Target, a bacterial type II toxin-antitoxin system RelE/ParE family toxin: MYQLHIHKDAEKAFKKAPKRIREKAFICLKHFRDNGVKDCPYSIDTLKGKFKKFKYLEAKIGKDYRIVFRINEQDIYIRYAGTHNALGTG

Starting minibinder: QKIPIDMSKVRAALKVLESGKPATVVVIEPYAIPKKKRLLVEEEAVQQLQKIFGPKYVVFSSGNEVVNGRSVLTFRVKRKGAKDENQ

A model of the two together, with the target as the first chain:
């Protein structure tokens, strides 16, 4: 089991997301809590720059929607969520 | 870049931690941190707080928002390996 820690920035993004995206995010986050990234139904990729420096990964839960997170032991830190463009601009 | 950490808030957080609950430390900057620097400032502040609390605890950023022109950074502190009490 993992413990999720959702940063307020990610919470705000989830609240603004369309219903279909929120449902996929819930599936992804529930999977993370139960299994971590193993057998995740969504593609998980490395990131570059500052995100790579701090060991963040991205889960692609839609054509254009991403969840940016990091794992340390049994803790998963959800730092950002949003469209590909929104995350690039900060 | 070091942030100013108020030790009275650290002591208050330690009391909450001694009760077995996760604690919160709030740091208020003198200005609004540019969006591009928010992650870097947060991670550096986590490193500072992690040194203060020591290896029994885990520190992470939980919020970063602008209030009255100043960034308000929120950090959680919990005992390492502590389980979620949510059933």
């Amino acid at each position: 089991m993992y413990q999720l820690h959702i940063h307020k920035d990610a919470e705000k993004a989830f609240k603004k997301a369309p219903k279909r995206i929120r449902e996929k995010a819930f599936i992804c986050l529930k999977h993370f809590r139960d299994n971590g990234v193993k057998d995740c139904p969504y593609s998980i990729d490395t990131l570059k720059g500052k995100f790579k420096k701090f060991k963040y990964l991205e889960a692609k839960i839609g054509k254009d929607y991403r969840i940016v997170f990091r794992i340390n032991e049994q803790d998963i830190y959800i730092r950002y969520a949003g469209t590909h463009n929104a995350l690039g601009t900060g | 870049q070091k942030i100013p950490i108020d030790m009275s808030k650290v002591r208050a957080a330690l009391k909450v931690l001694e009760s077995g609950k996760p604690a919160t430390v709030v740091v208020i900057e003198p200005y609004a941190i540019p969006k591009k620097k928010r992650l870097l400032v947060e991670e550096e502040a986590v490193q500072q707080l992690q040194k203060i609390f020591g290896p029994k605890y885990v520190v992470f950023s939980s919020g970063n928002e602008v209030v009255n022109g100043r960034s308000v950074l929120t950090f959680r502190v919990k005992r390492k390996g502590a389980k979620d009490e949510n059933q």

All structures and outcomes here are computed, not measured, and come from assessing the interface in predicted complexes.

## Trial 1: Leu39→Phe

Leu39, in the binder's second helix, rests against target residues Lys50, Phe51, Phe54, Tyr56 and Arg79. With Leu39→Phe, computed binding is essentially unchanged, so the starting design remains the running best. The ring keeps these neighbors and reaches target Tyr80, while binder Glu43 loses its salt bridge to target Arg70. This largely aromatic patch seems to have room for a bigger hydrophobic group without rewarding it.

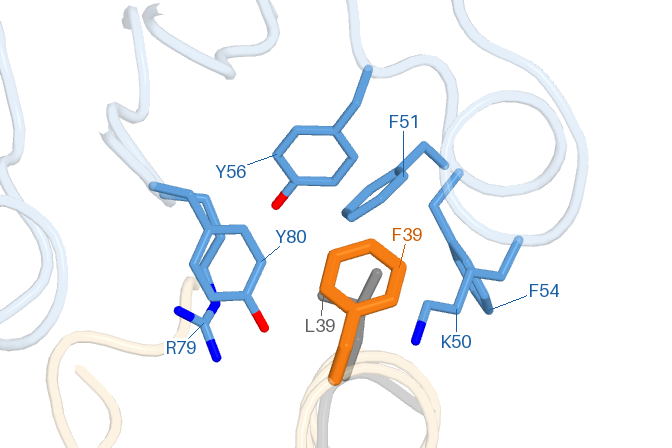
Leu39→Phe with target Lys50, Phe51, Phe54, Tyr56, Arg79 and Tyr80, showing the old side chain in gray, the new one in orange and target residues in blue. In every panel, a dashed line is a polar contact in that particular model; the discussion ignores those that don't recur across predictions.

## Trial 2: Glu65→Gln

Glu65, on the binder's second strand, only grazes target Lys8 and Lys12. Computed binding goes down with Glu65→Gln. The glutamine makes no lasting contact with the target. It is similar in size but neutral, which suggests that a negative charge near these lysines helps even without close contact.

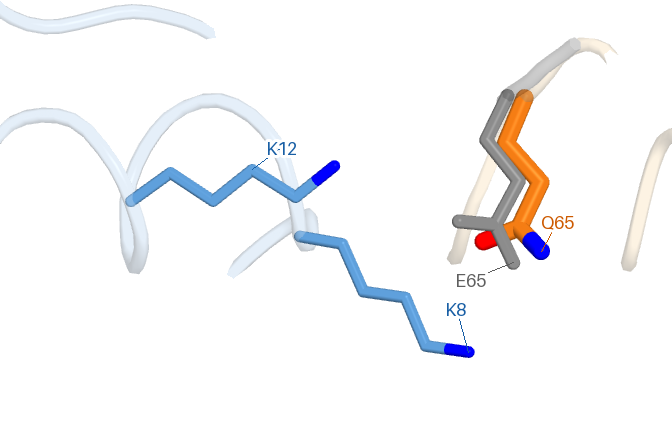
Glu65→Gln with target Lys8 and Lys12.

## Trial 3: Glu43→Pro

Binder Glu43, in the second helix, leans on target Phe54, hydrogen-bonds to Tyr56 and forms a salt bridge with Arg70. Glu43→Pro is predicted to diminish binding sharply. The complex can no longer be modelled reliably. Proline removes the carboxylate and lacks the backbone NH that a helix needs, so it may cost both the polar contacts and the local structure.

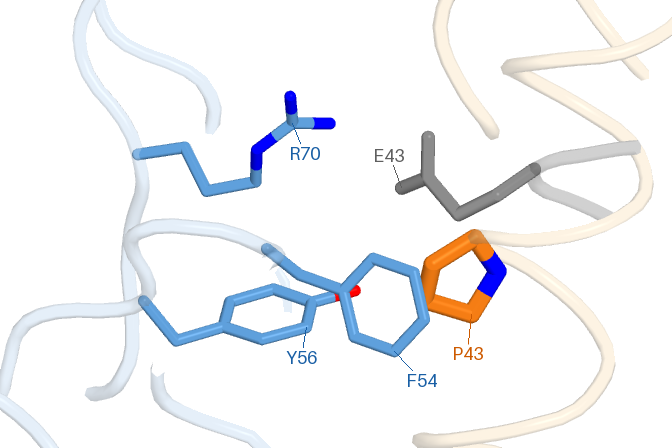
Glu43→Pro with target Phe54, Tyr56 and Arg70.

## Trial 4: Glu43→Thr

Glu43→Thr puts a small polar residue in place of the glutamate that meets target Phe54, Tyr56 and Arg70. Computed binding goes down. Threonine still touches Phe54, but the hydrogen bond and salt bridge are gone, probably because a short, neutral side chain cannot reach Tyr56 or pair with Arg70.

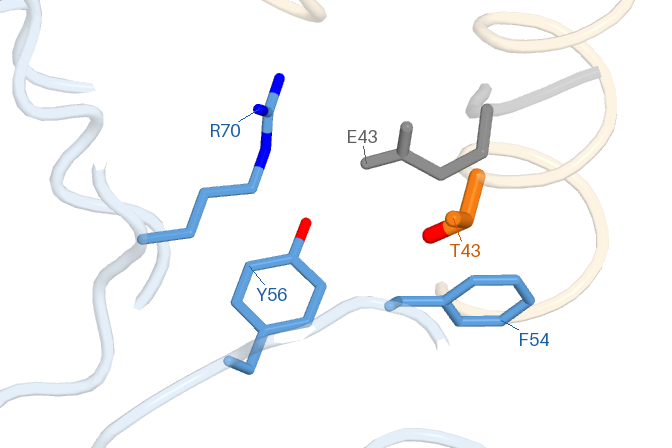
Glu43→Thr with target Phe54, Tyr56 and Arg70.

## Trial 5: Arg38→Lys

Arg38, in the binder's second helix, forms a salt bridge with target Asp9 and sits near the similarly charged Arg79. Arg38→Lys is predicted to diminish binding. The lysine only brushes Asp9, and binder Leu39 loses touch with target Arg79, although binder Asn64 gains a hydrogen bond to Asp9. The likely cost is the salt bridge, which the shorter side chain misses in this model despite keeping the charge.

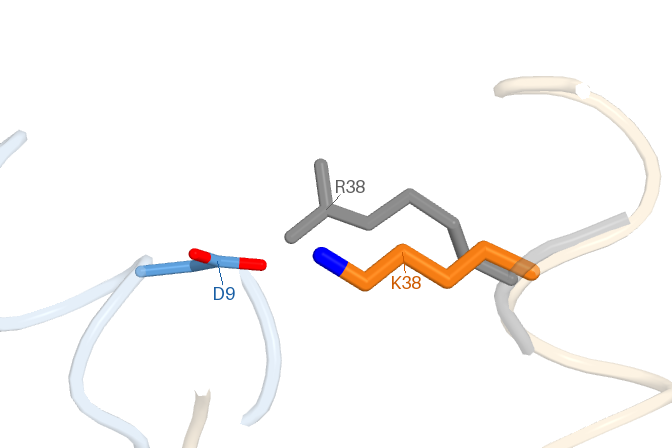
Arg38→Lys with target Asp9.

## Trial 6: Glu43→Trp

Glu43→Trp brings a large aromatic group to the spot where glutamate contacts target Phe54, Tyr56 and Arg70. The result is a fall in computed binding. Tryptophan keeps only the Phe54 contact. Binder Leu39 trades target Arg79 for Tyr80, and binder Asp84 leaves target Gln3. Extra nonpolar surface apparently cannot replace the carboxylate's interactions.

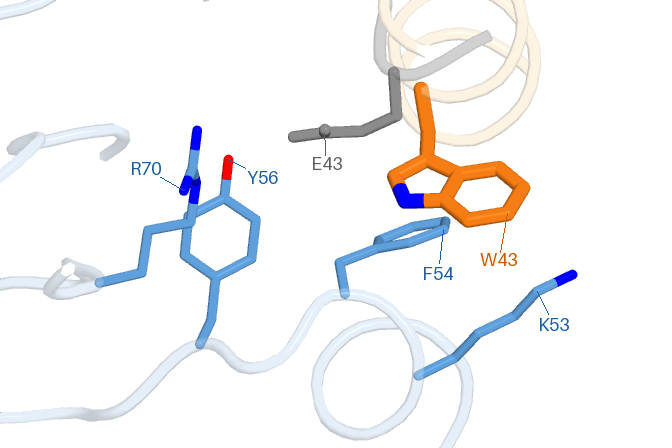
Glu43→Trp with target Lys53, Phe54, Tyr56 and Arg70.

## Trial 7: Leu39→Met

Leu39→Met changes the binder leucine nestled among target Lys50, Phe51, Phe54, Tyr56 and Arg79. Computed binding goes down steeply. Methionine reaches Tyr80 but gives up Lys50 and Phe54. Since phenylalanine holds both and is tolerated, the patch may need a broad side chain, branched or ring-shaped, that a slender, flexible one cannot imitate.

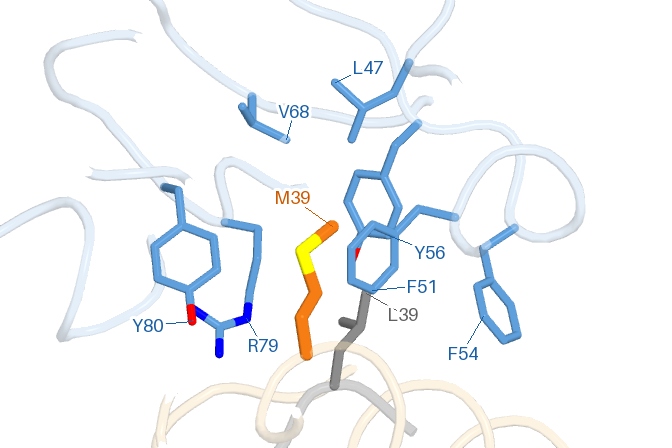
Leu39→Met with nearby target residues, including Phe51, Phe54, Tyr56, Arg79 and Tyr80.

## Trial 8: Glu42→Ala

Glu42, about a helical turn from Leu39 in the binder, forms a salt bridge with target Arg79. Glu42→Ala is predicted to diminish binding greatly. Alanine scarcely reaches Arg79, and the binder shifts on the target. Binder Leu39 loses target Phe54, which binder Gln47 now touches, and binder Glu43 loses its bridge to target Arg70. The Glu42 salt bridge probably helps hold the whole helix in position.

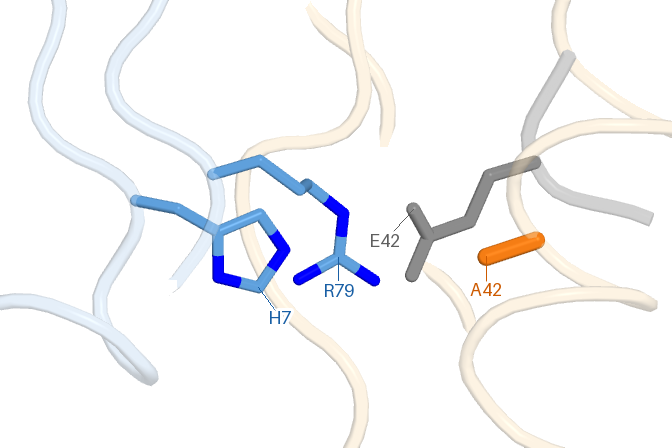
Glu42→Ala with target His7 and Arg79.

## Trial 9: Glu42→Tyr

With Glu42→Tyr, an aromatic residue replaces the binder's salt-bridge partner for target Arg79. Computed binding drops a long way, and no trustworthy arrangement of the complex emerges. With no contacts to inspect, the cause is uncertain. The missing negative charge is a problem shared with alanine, and the ring's bulk may add to it.

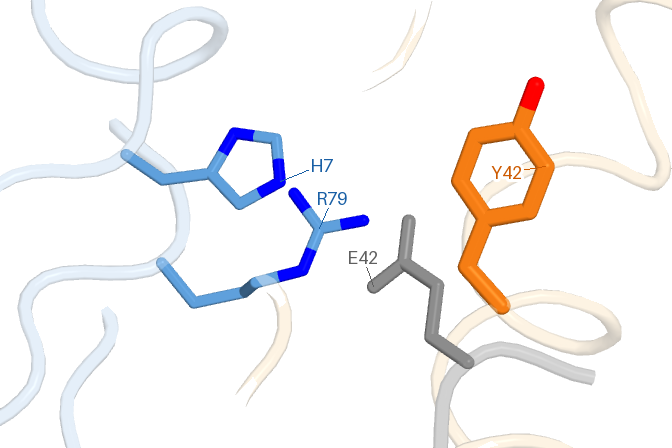
Glu42→Tyr with target His7 and Arg79.

## Trial 10: Gly63→Ser

Gly63, on the binder's second strand, hydrogen-bonds through its backbone to target His7. Gly63→Ser is predicted to boost binding, and this design becomes the running best. Serine lies against target Lys8, while the His7 bond disappears, as does the contact between binder Asp84 and target Gln3. The added packing may help, and replacing flexible glycine may steady the strand beside binder Ser62, whose backbone pairs with that of target Lys8.

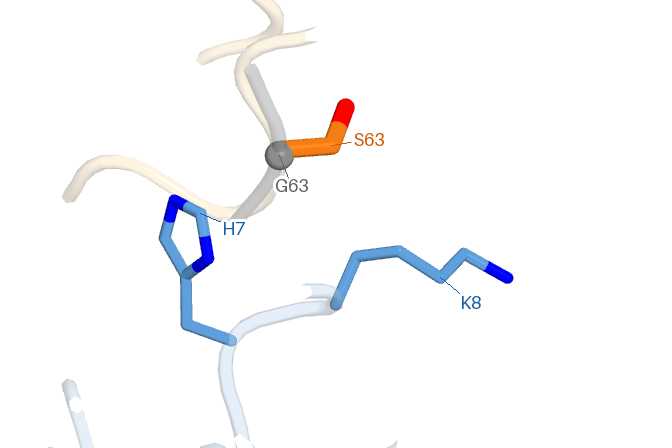
Gly63→Ser with target His7 and Lys8.

## Trial 11: Glu43→Asp

On the design carrying Ser63, Glu43→Asp shortens the acid that contacts target Phe54, Tyr56 and Arg70. Computed binding goes down. Aspartate touches only Phe54, while binder Leu39 loses target Lys50 and binder Leu40 loses target Phe54. Charge alone appears insufficient: glutamate's extra methylene seems necessary to carry the carboxylate to Tyr56 and Arg70.

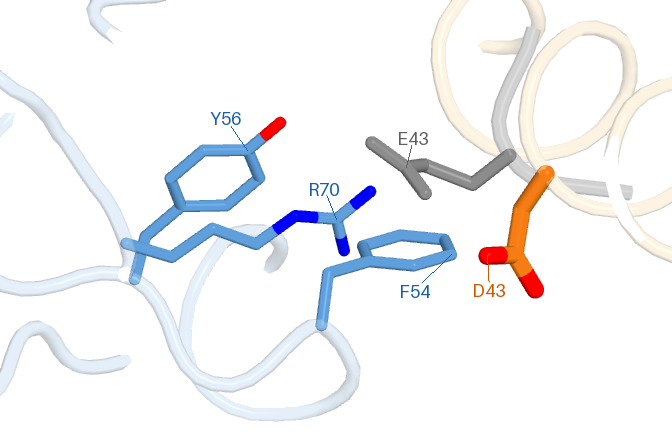
Glu43→Asp with target Phe54, Tyr56 and Arg70.

## Trial 12: Asn64→Ser

Asn64, on the binder's second strand, makes only glancing contact with target His7 and Asp9. Asn64→Ser is predicted to diminish binding. Serine skims the same residues, so the contacts do not explain the decline.

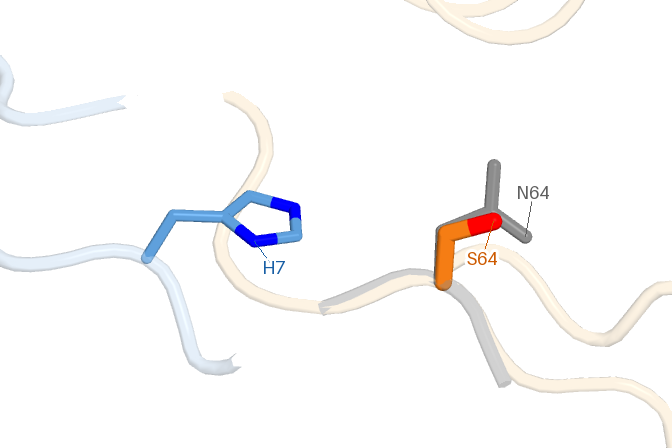
Asn64→Ser with target His7.

## Trial 13: Leu39→Lys

In the running best, binder Leu39 touches target Lys50, Phe51, Phe54, Tyr56, Arg79 and also Tyr80. Leu39→Lys sends computed binding far down. The binder docks differently, with the lysine retaining only Phe51 and bringing its charge close to Arg79. Lysine is as slender as methionine, and it probably adds repulsion in a hydrophobic patch bordered by positive residues.

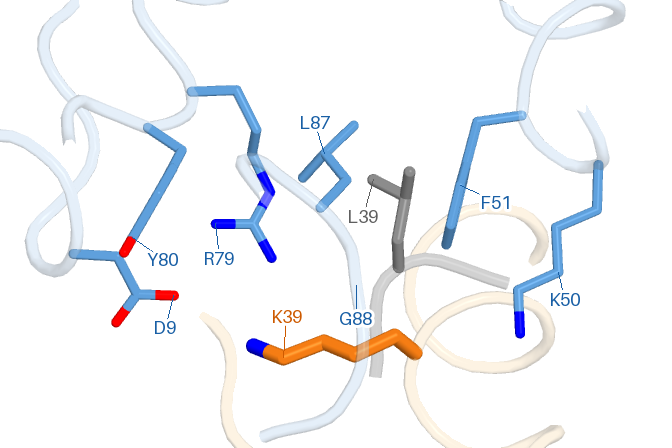
Leu39→Lys with nearby target residues, including Lys50, Phe51, Arg79 and Tyr80.

## Trial 14: Ser61→Ala

Ser61, on the binder's second strand, hydrogen-bonds to target His7. Computed binding goes up with Ser61→Ala, which joins Ser63 in the new running best. Ala61 makes a backbone hydrogen bond to target Tyr77, and His7 now bonds to binder Glu42. Binder Phe60 gains contact with target Asp75 and binder Lys78 with target Gln3, while binder Lys36 loses its backbone bond to target Lys50. Removing the hydroxyl may free His7 for the glutamate and let the strand settle closer.

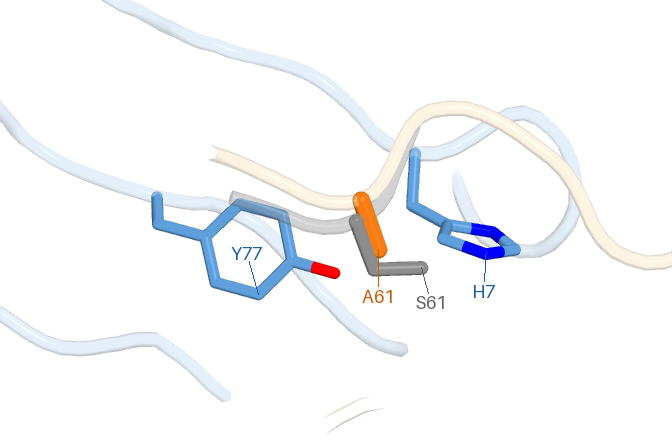
Ser61→Ala with target His7 and Tyr77.

## Trial 15: Glu42→Gly

Binder Glu42 now engages both target His7 and Arg79. Glu42→Gly is predicted to diminish binding severely. Glycine has no persistent target contact, and binder Leu39 slips off target Lys50 and Phe54. Binder Glu43 picks up a salt bridge to Arg79, but this does not compensate. As with alanine and tyrosine, the lost carboxylate is the likely cause, and glycine may also loosen the helix.

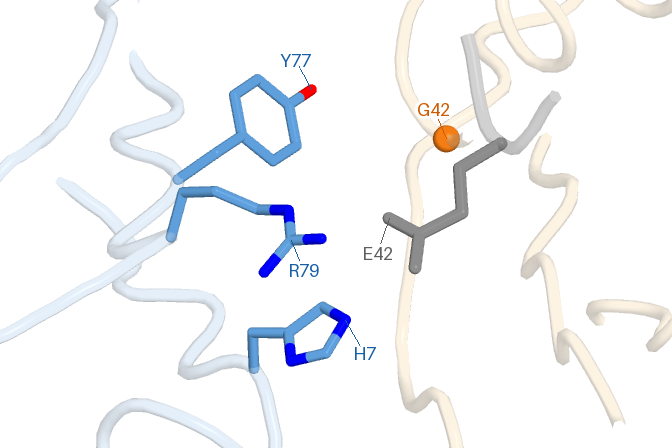
Glu42→Gly with target His7, Tyr77 and Arg79.

## Trial 16: Val16→Ile

Val16 lies in the binder's first helix and has no regular contact with the target. Val16→Ile leaves computed binding about where it was and is not carried forward. Isoleucine stays clear of the target too, as might be expected of a conservative mutation away from the interface.

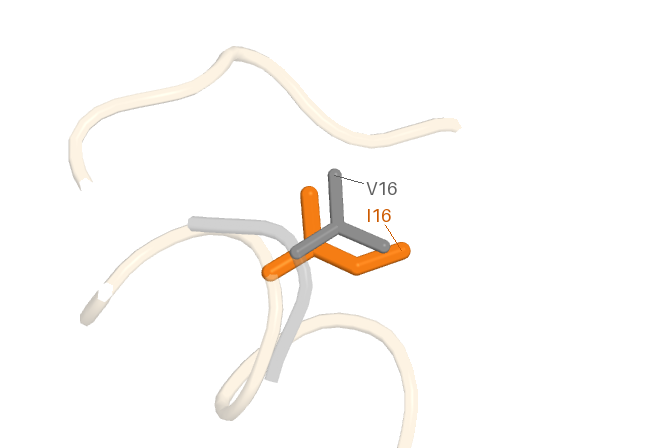
Val16→Ile, with no target residue near enough to be drawn.

## Trial 17: Arg38→Lys

Arg38→Lys returns, now on the design with Ala61 and Ser63, where the arginine still pairs with target Asp9 near Arg79. Computed binding holds roughly steady, and the running best keeps arginine. Here lysine preserves the Asp9 salt bridge, though binder Glu42 comes near that same acid. The contrast with trial 5 suggests that the bridge is what matters, and that lysine's ability to form it depends on the surrounding design.

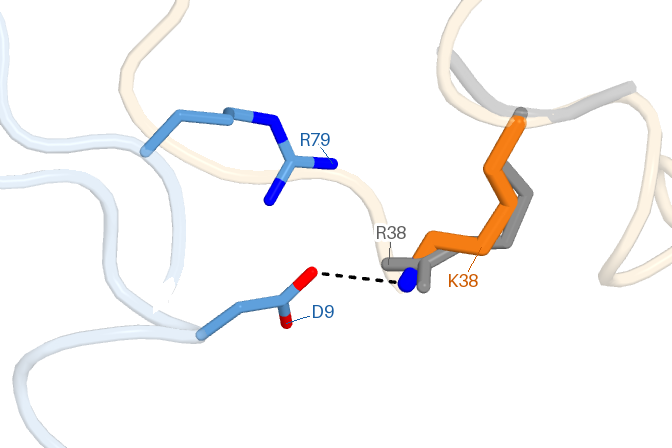
Arg38→Lys with target Asp9 and Arg79.

## Trial 18: Arg76→Val

Arg76, on the binder's third strand, just brushes target His5. Computed binding shows no clear change with Arg76→Val, so the running best stands. Valine makes no sustained target contact, which implies that the arginine's charge and light touch contribute little.

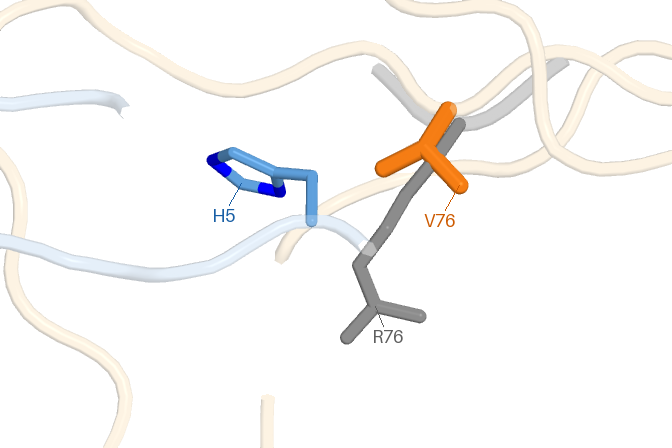
Arg76→Val with target His5.

## Trial 19: Ala82→Gln

Ala82, in a loop near the binder's C-terminus, is in marginal contact with target Gln3. With Ala82→Gln, computed binding goes down. Glutamine engages Gln3 no more closely. Elsewhere, binder Leu39 loses target Tyr80, binder Phe60 loses target Asp75, and binder Ala61 loses its bond to target Tyr77. The larger side chain may nudge the binder out of position, though any such effect is indirect.

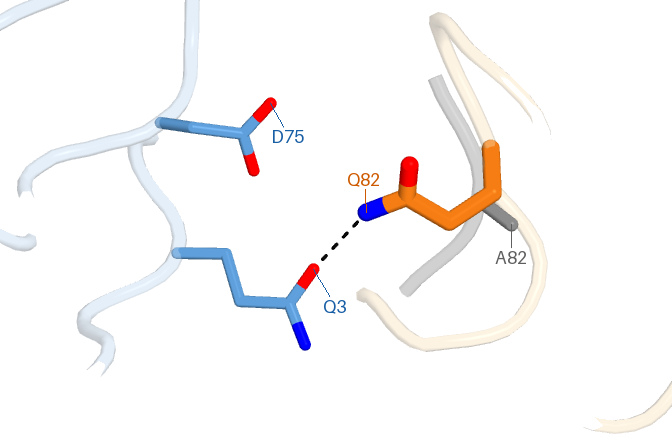
Ala82→Gln with target Gln3 and Asp75.

## The overall best design

The design from trial 14 is the overall best: QKIPIDMSKVRAALKVLESGKPATVVVIEPYAIPKKKRLLVEEEAVQQLQKIFGPKYVVFASSNEVVNGRSVLTFRVKRKGAKDENQ

It carries Gly63→Ser and Ser61→Ala. Its predicted binding is far better than that of the starting design, and its interface is modelled with confidence.

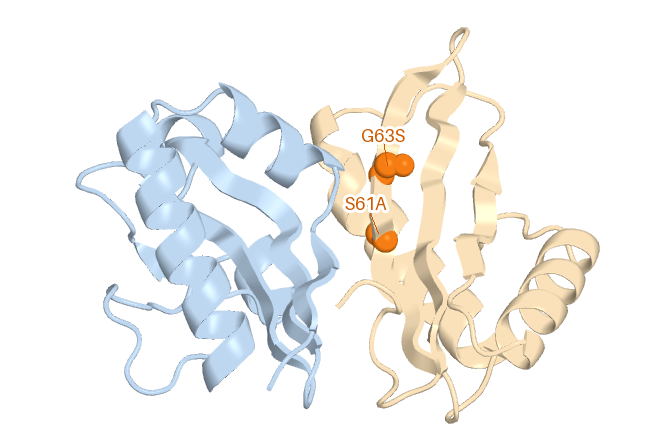
The final complex, with the target in pale blue, the binder in pale orange and side chains that differ from the start as orange spheres.

## What this target wants from a binder

The predictions favor a helix that sets a broad hydrophobic side chain beside well-placed charges. At binder position 39, leucine or phenylalanine suits the target patch of Lys50, Phe51, Phe54, Tyr56, Arg79 and Tyr80. Glutamate is preferred at 42, for target Arg79 and His7, and at 43, for target Tyr56 and Arg70. Position 38 calls for a positive residue that reaches target Asp9, which arginine does more dependably than lysine.

On the binder's second strand, the predictions favor alanine at 61, serine at 63, asparagine over serine at 64, and glutamate at 65, which forms a salt bridge with target Lys12 in the final model. Binder Phe60 rests against target His5, Asp75 and Tyr77, and binder Ser62 pairs with the backbone of target Lys8. On the third strand, binder Lys78 contacts target Gln3, His5 and Asp75. These last three binder positions were never varied, so their preferences are untested.

The predictions argue against methionine or lysine at binder position 39, removing the acid at 42, removing or shortening it at 43, and glutamine at 82. Positions 16 and 76 tolerate the mutations tried, with no predicted gain.